# A nanobody against a Tir chaperone family protein

Our target is a bacterial Tir chaperone family protein: MVNDYLRRFASASELDVSPLDEDGYAEVSRGSAKVGVNVLEEHGVLLLLSRIMDVPKEEREGFYRRLLELNFLVTSDAAFAIDRDRDAVYLRAHRRLSGLDYEEFEDLLGKVAEVADEWDDRLAELFPRD

Our starting nanobody, numbered sequentially along its chain, is: QVQLVESGGGLVQAGGSLRLSCAASGSIFSSYLAGWYRQAPGKQRELVAAIFLSGNTTYADSVKGRFTLSRDNAKNTVYLQMNSLKPEDTAVYYCNVLYFRPYWGQGTQVTVSS

Structure prediction before any mutation:
Amino acid sequence: MVNDYLRRFASASELDVSPLDEDGYAEVSRGSAKVGVNVLEEHGVLLLLSRIMDVPKEEREGFYRRLLELNFLVTSDAAFAIDRDRDAVYLRAHRRLSGLDYEEFEDLLGKVAEVADEWDDRLAELFPRD
Amino acid sequence: QVQLVESGGGLVQAGGSLRLSCAASGSIFSSYLAGWYRQAPGKQRELVAAIFLSGNTTYADSVKGRFTLSRDNAKNTVYLQMNSLKPEDTAVYYCNVLYFRPYWGQGTQVTVSS
């Protein structure tokens, strides 16, 4: 199911899409963004993750506020989140596999890829890493 | 890059217990899930137990009540306590951790003799 959706998405979007491997993992690239696609069939979950940038050392409170504002305005069913272990920002989306059709898959994956590609550079400009 | 090293496997008589450990090379606190799969000869790999970042746990029906999954984030280690072992539990057990992608250990053999 999802492997067919990935193939259709690759054809329609012309983005660089790897096939789903035996662990249920694939990658989609759009510009500077790379989206990890995790199909967790045993758990009935689709998990999308894209690394955005390291959390800056300065202006962290303003940075966190901007991430929350973006989550309200631009990420739709995805969200910016912080990986504590790596002190890095990811764009994250989570969906149940049950009832997932191609239109929902395309919308979600496309949005994650688009937002990640747009905001990885823009956030770094607003909050430079030293 | 996370490396996972399983330990604690071996040969045990039916009804016995083993504790599997999976040590990670780095912090696993923010992993989406961590857990154990197993694969017996000629069979497909199957989920045994998983713990999610939320704290929710899932167990395969065949091990529910006998196996207990736990996580020690300070030691970057996931444990599987296996009690009341049966010959049907004989398999290679693989540790699995999911960050932005899945990571797997090399596996540890568990053999339960009758």

Every structure and every effect on binding here is a computed prediction, not a measurement.

## CDR3 and its neighbouring loops

We begin with P102R in the binder's CDR3, and computed binding goes up by a large margin. The proline rests against the target's D23 and Y25, whereas the arginine forms a salt bridge with target E42. Nearby, binder Y37 gains a hydrogen bond to E42 and binder R101 pairs with target D21, although binder R45 loses its bridge to D23. A long, positive side chain appears to suit this acidic patch. This becomes our working design.

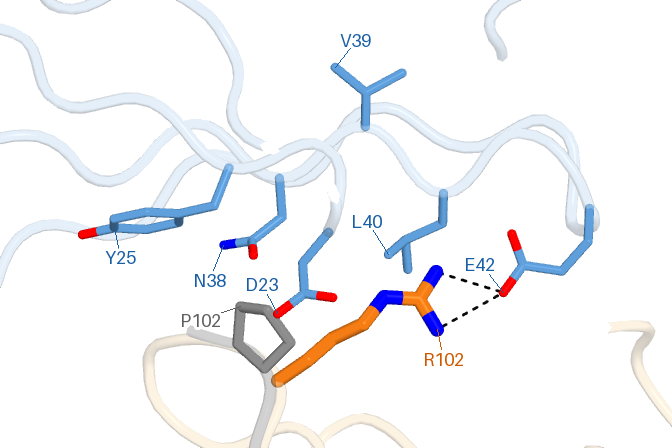
P102R beside target D23, Y25 and E42, with the old side chain in gray, the new one in orange and the target's residues in blue. Each close-up shows one of several predicted models, with close polar atoms joined by dashes; a bond that most other predictions lack is treated as absent in the text.

Next come L53Y in CDR2 and L98I in CDR3, and the prediction stays level. Neither side chain at 53 has a settled contact with the target. At 98, leucine lies against target N38 and L40, and isoleucine keeps only L40. Binder Y99 gains hydrogen bonds to target D83 and D85 while binder F100 loses some packing, so the changes may cancel. We keep neither.

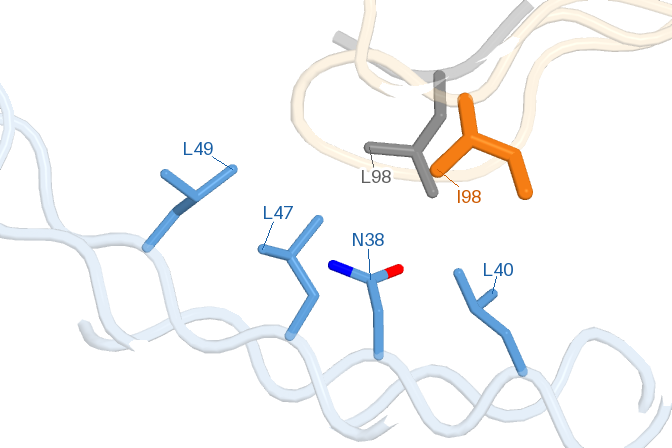
L98I near target N38, L40, L47 and L49.

Now take L33G, L98E and R102D together: a large predicted loss. The model cannot place this binder reliably, so we can only reason from the old contacts. Binder L33 grazes target L40 and H43, L98 rests on target N38 and L40, and R102 pairs with target E42. New negative charges beside a leucine and a glutamate are plausibly unwelcome, but we cannot single out one substitution.

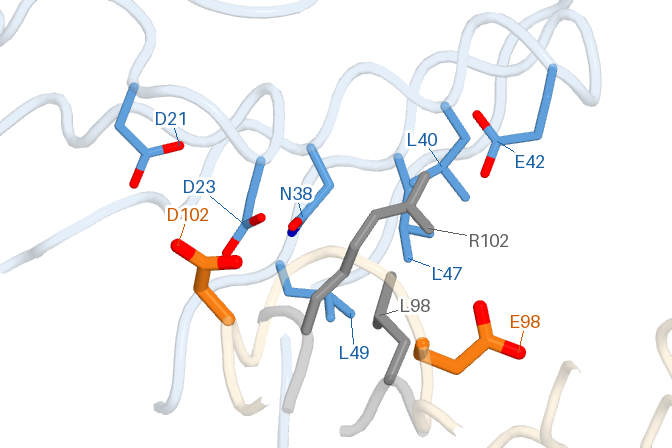
L98E and R102D, overlaid on the working design's pose, near target D23, L40 and E42.

What about Y99K alone? Computed binding is essentially unchanged. The tyrosine leans on target R86, and the lysine instead makes salt bridges with target D83 and D85. That looks attractive, but charged groups pay a price for shedding water, which may offset the pairing. The working design still carries only P102R.

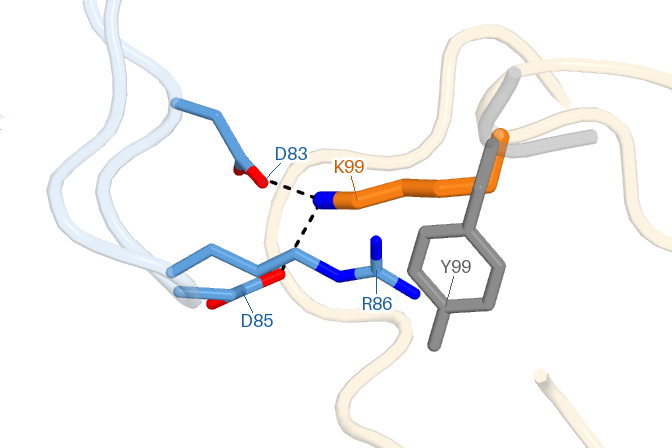
Y99K beside target D83, D85 and R86.

## CDR1, CDR2 and the surface around target L40

With S31A and L33F in CDR1, the prediction is a tie. Position 31 only brushes target D85, as serine or as alanine. At 33, phenylalanine turns a glancing touch on target L40 and H43 into real packing. The closer contact brings no evident benefit, and we leave both substitutions aside.

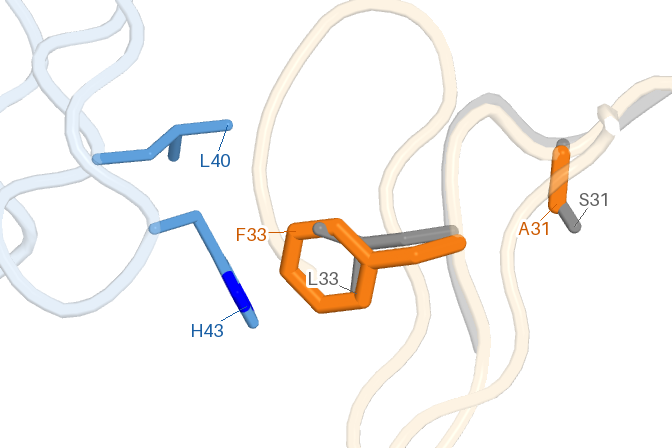
L33F and S31A, with target L40 and H43.

Pair S31A with Y32G, and the design comes out behind in the prediction. Binder Y32 lies across target L40, L47, R92 and H94 and hydrogen-bonds to H94; glycine keeps none of this. Position 31 also drifts from target D85. Since S31A is tolerated in the previous design, suspicion falls on the glycine, which may loosen the loop as well as removing contacts.

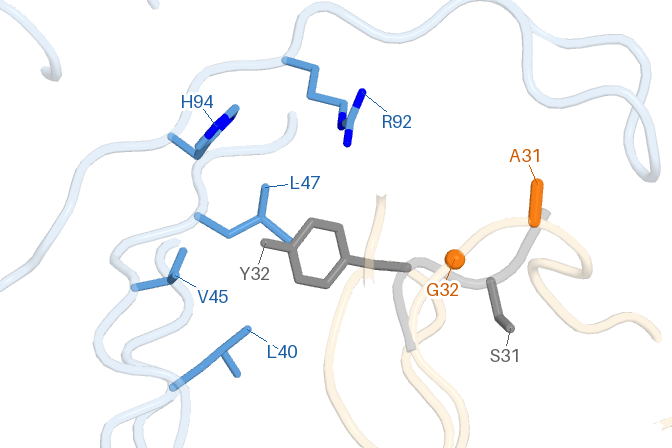
Y32G and S31A, with target L40, L47, R92 and H94.

Combining T58Y in CDR2 with R102H in CDR3 gives a predicted loss. Position 58 gives up only a faint contact with target H43. Histidine at 102 settles against target D23, with no salt bridge to target E42, and binder Y37 lets go of E42 too. Binder R45 regains its bridge to D23. Histidine, shorter and mostly uncharged, is the likelier cause, though it is not tested alone.

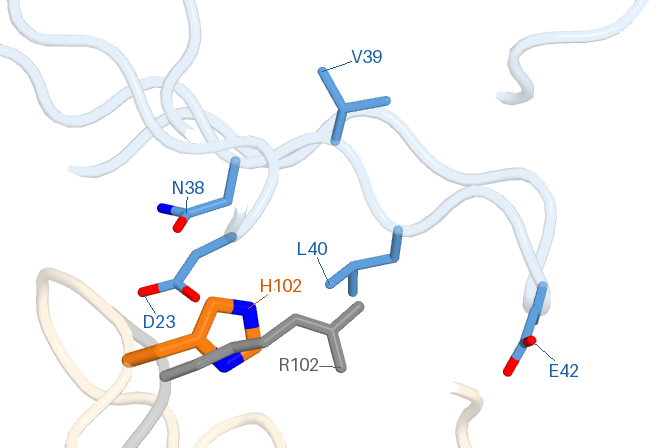
R102H near target D23, L40 and E42.

L53Y by itself leaves computed binding about where it is. Neither leucine nor tyrosine engages the target consistently here, which fits the result. We stay with the working design.

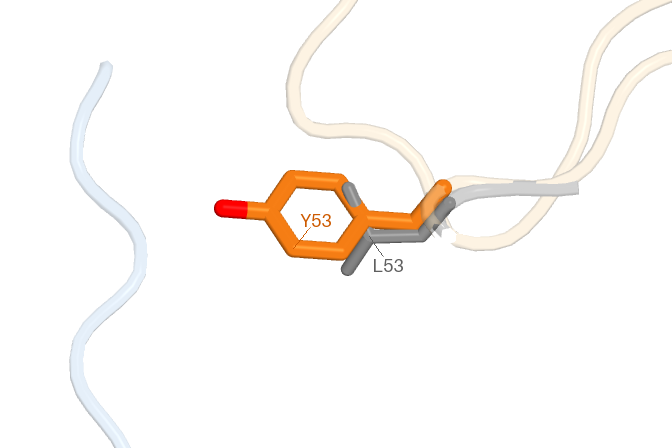
L53Y, with no target residue close enough to be drawn.

## Around the target's D83–R86 loop

Our next design carries I28N, S30H and Y99M, and computed binding goes down. Position 28 still skims target D85, and methionine at 99 touches target R86 as tyrosine does. The visible change is at 30, where serine hydrogen-bonds to target D83 and the backbone of R84 and D85. Histidine contacts only D85, and binder S27 loses its own hold on that residue. Perhaps the ring is too bulky for this snug spot, though the other substitutions may contribute.

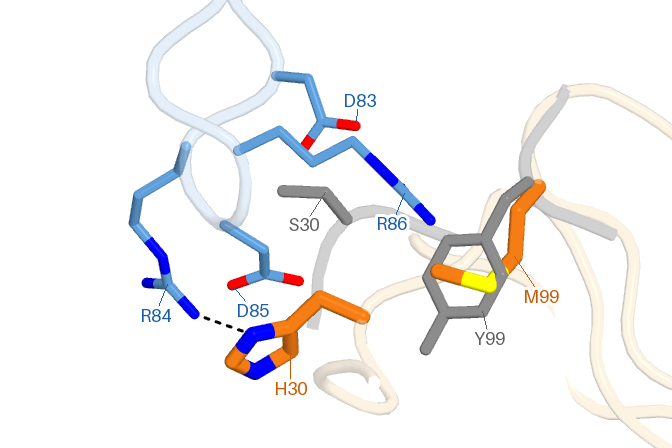
S30H and Y99M beside target D83, R84, D85 and R86.

I28Y with F29S makes no appreciable difference to the prediction. Position 28 loses its marginal contact with target D85. Binder F29 rests on target R84 and bonds to D85 through its backbone, while the serine hydrogen-bonds to both. Polar contacts may be standing in for packing. Binder Y32 also comes away from target H94. Neither substitution is carried forward.

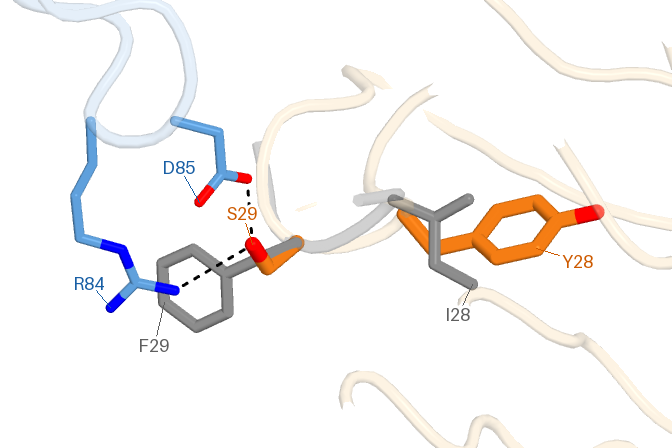
F29S and I28Y, with target R84 and D85.

Now F29K, L98I and Y99K arrive together, and this design comes out ahead in the prediction. Binder K29 keeps the backbone hydrogen bond to target D85 and shifts its packing from target R84 to D85. Binder I98 holds on to target L40, and K99 exchanges contact with target R86 for salt bridges to D83 and D85. Added positive charge plausibly suits these aspartates. Y99K and L98I have each appeared in a level design, so the gain may come from K29 or from the combination. All three join the working design.

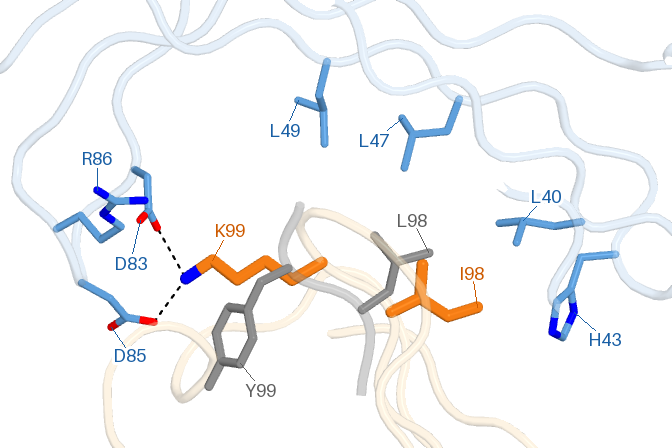
Y99K and L98I, with target L40, D83, D85 and R86.

From there, I28T, S30T and I98P send computed binding sharply down. No dependable complex emerges. In the working design, I28 hardly meets target D85, S30 sits against target R84 and hydrogen-bonds to D85, and I98 covers target L40. Proline could distort the base of CDR3, or threonine could crowd position 30; we cannot tell these apart.

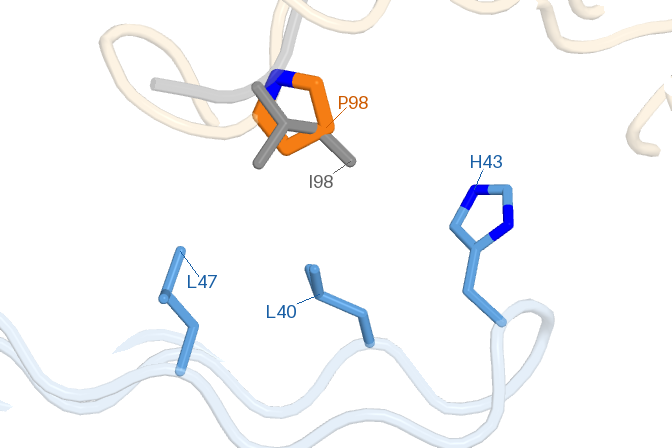
I98P, overlaid on the working design's pose, near target L40, H43 and L47.

The single substitution K29M brings a predicted loss. Lysine's packing and backbone hydrogen bond to target D85 disappear, and methionine merely grazes target R84. Binder S30 loses its packing on R84 as well. The two side chains are similar in length, so lysine's charge probably helps hold CDR1 against this loop. K29 stays.

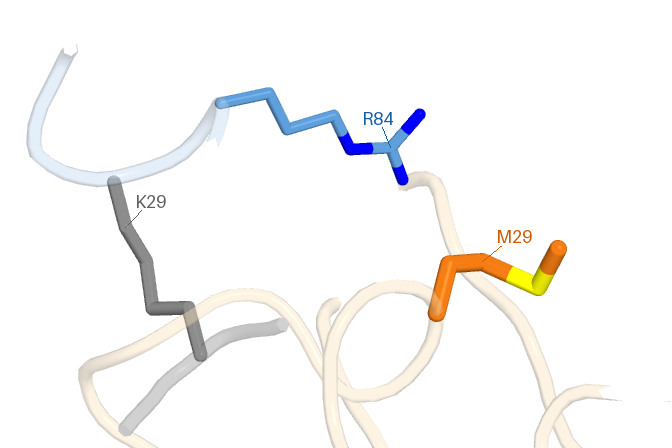
K29M near target R84, with the old binder overlaid on the new pose.

## The target's strands and flanking loops

With L33D, F100I and R102D, the design falls far behind in the prediction, and its position on the target is uncertain. Consider what is replaced. Binder L33 touches target H43, F100 nestles against target D83, R86 and Y90, and R102 engages target D23, L40 and E42. Repulsion from the acidic surface and loss of aromatic packing are both reasonable explanations.

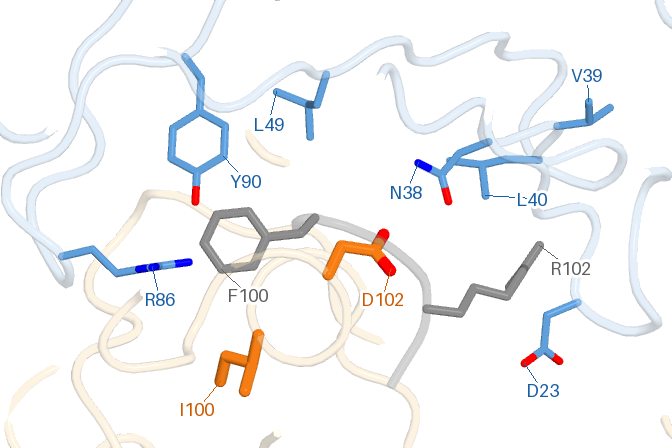
F100I and R102D, overlaid on the working design's pose, near target D23, N38, R86 and Y90.

Then we have Y32P with L53Y, a predicted gain. Proline gives up the tyrosine's hydrogen bond and packing with target H94 and makes no lasting contact of its own. Binder Y53, however, now hydrogen-bonds to target R84, which it does not reach in earlier designs. Proline may stiffen CDR1 in a useful shape where glycine would relax it, but neither substitution is isolated in this background. Both enter the working design.

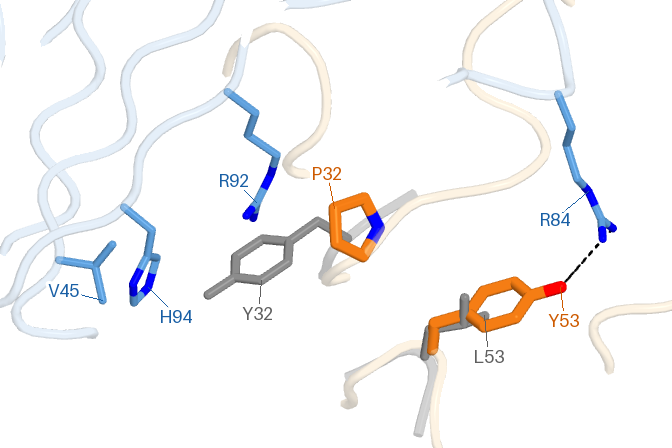
Y32P and L53Y, with target R84, R92 and H94.

For R102F alone, computed binding drops steeply. Arginine hydrogen-bonds to the backbone of target D23, lies along D23 and L40, and pairs with E42. With phenylalanine, the model finds no convincing arrangement. The ring cannot supply those polar contacts, and its shape may also fit poorly, since the starting design docks with an uncharged proline here. We keep R102.

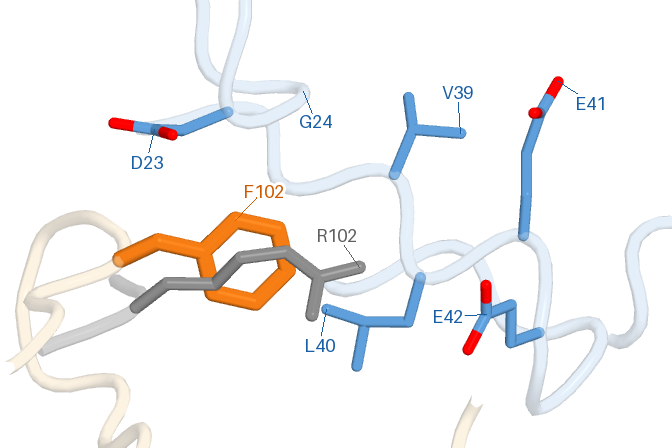
R102F, overlaid on the working design's pose, near target D23, L40 and E42.

Next door, F100L with R101Q produces a large predicted loss, again without a trustworthy complex. Binder F100 fits against target L49, D83, R86 and Y90, with its backbone bonded to N38. Binder R101 pairs with target D21 and lies on Y25. Leucine offers less surface and glutamine has no charge, so either or both could be responsible. We take neither.

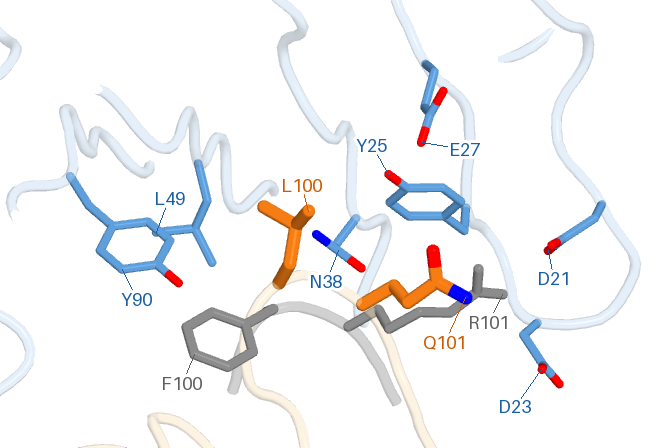
F100L and R101Q, overlaid on the working design's pose, near target D21, Y25, L49 and Y90.

## The whole interface

The best design overall carries F29K, Y32P, L53Y, L98I, Y99K and P102R. It comes out far ahead of the start in the prediction, with a confidently modelled interface.

Its sequence is: QVQLVESGGGLVQAGGSLRLSCAASGSIKSSPLAGWYRQAPGKQRELVAAIFYSGNTTYADSVKGRFTLSRDNAKNTVYLQMNSLKPEDTAVYYCNVIKFRRYWGQGTQVTVSS

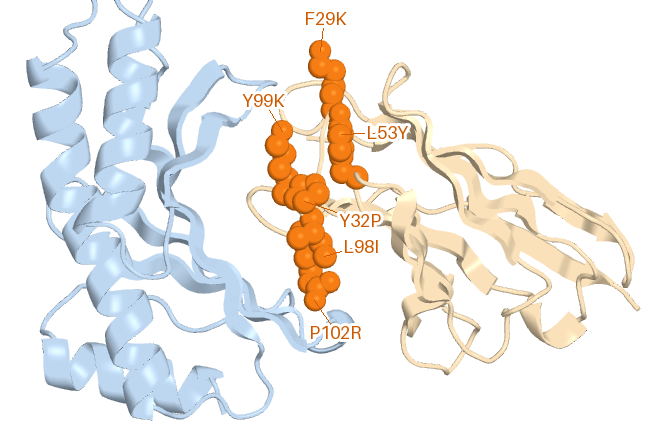
The final complex, with the target in pale blue, the binder in pale orange and the side chains that differ from the start as orange spheres.

So what does this target want? The predictions favor positive side chains facing its acidic residues. The clearest case is arginine at binder position 102, reaching target E42, followed by lysine at 29 against target D85. Binder K99 beside target D83 and D85, and binder R101 beside target D21, fit the pattern, though neither shows a benefit in isolation.

Between those charges, the favored designs keep a phenylalanine at binder position 100 against target L49 and Y90, and leucine or isoleucine at 98 against target L40. They keep a small, hydrogen-bonding serine at 30. Proline at 32 and tyrosine at 53 are favored as a pair.

The predictions argue against replacing binder R102 or removing the charge at 29. Acidic residues at binder positions 33, 98 and 102, proline at 98, glycine at 32, histidine at 30 and aliphatic residues at 100 also look best avoided, although that evidence comes only from combined substitutions.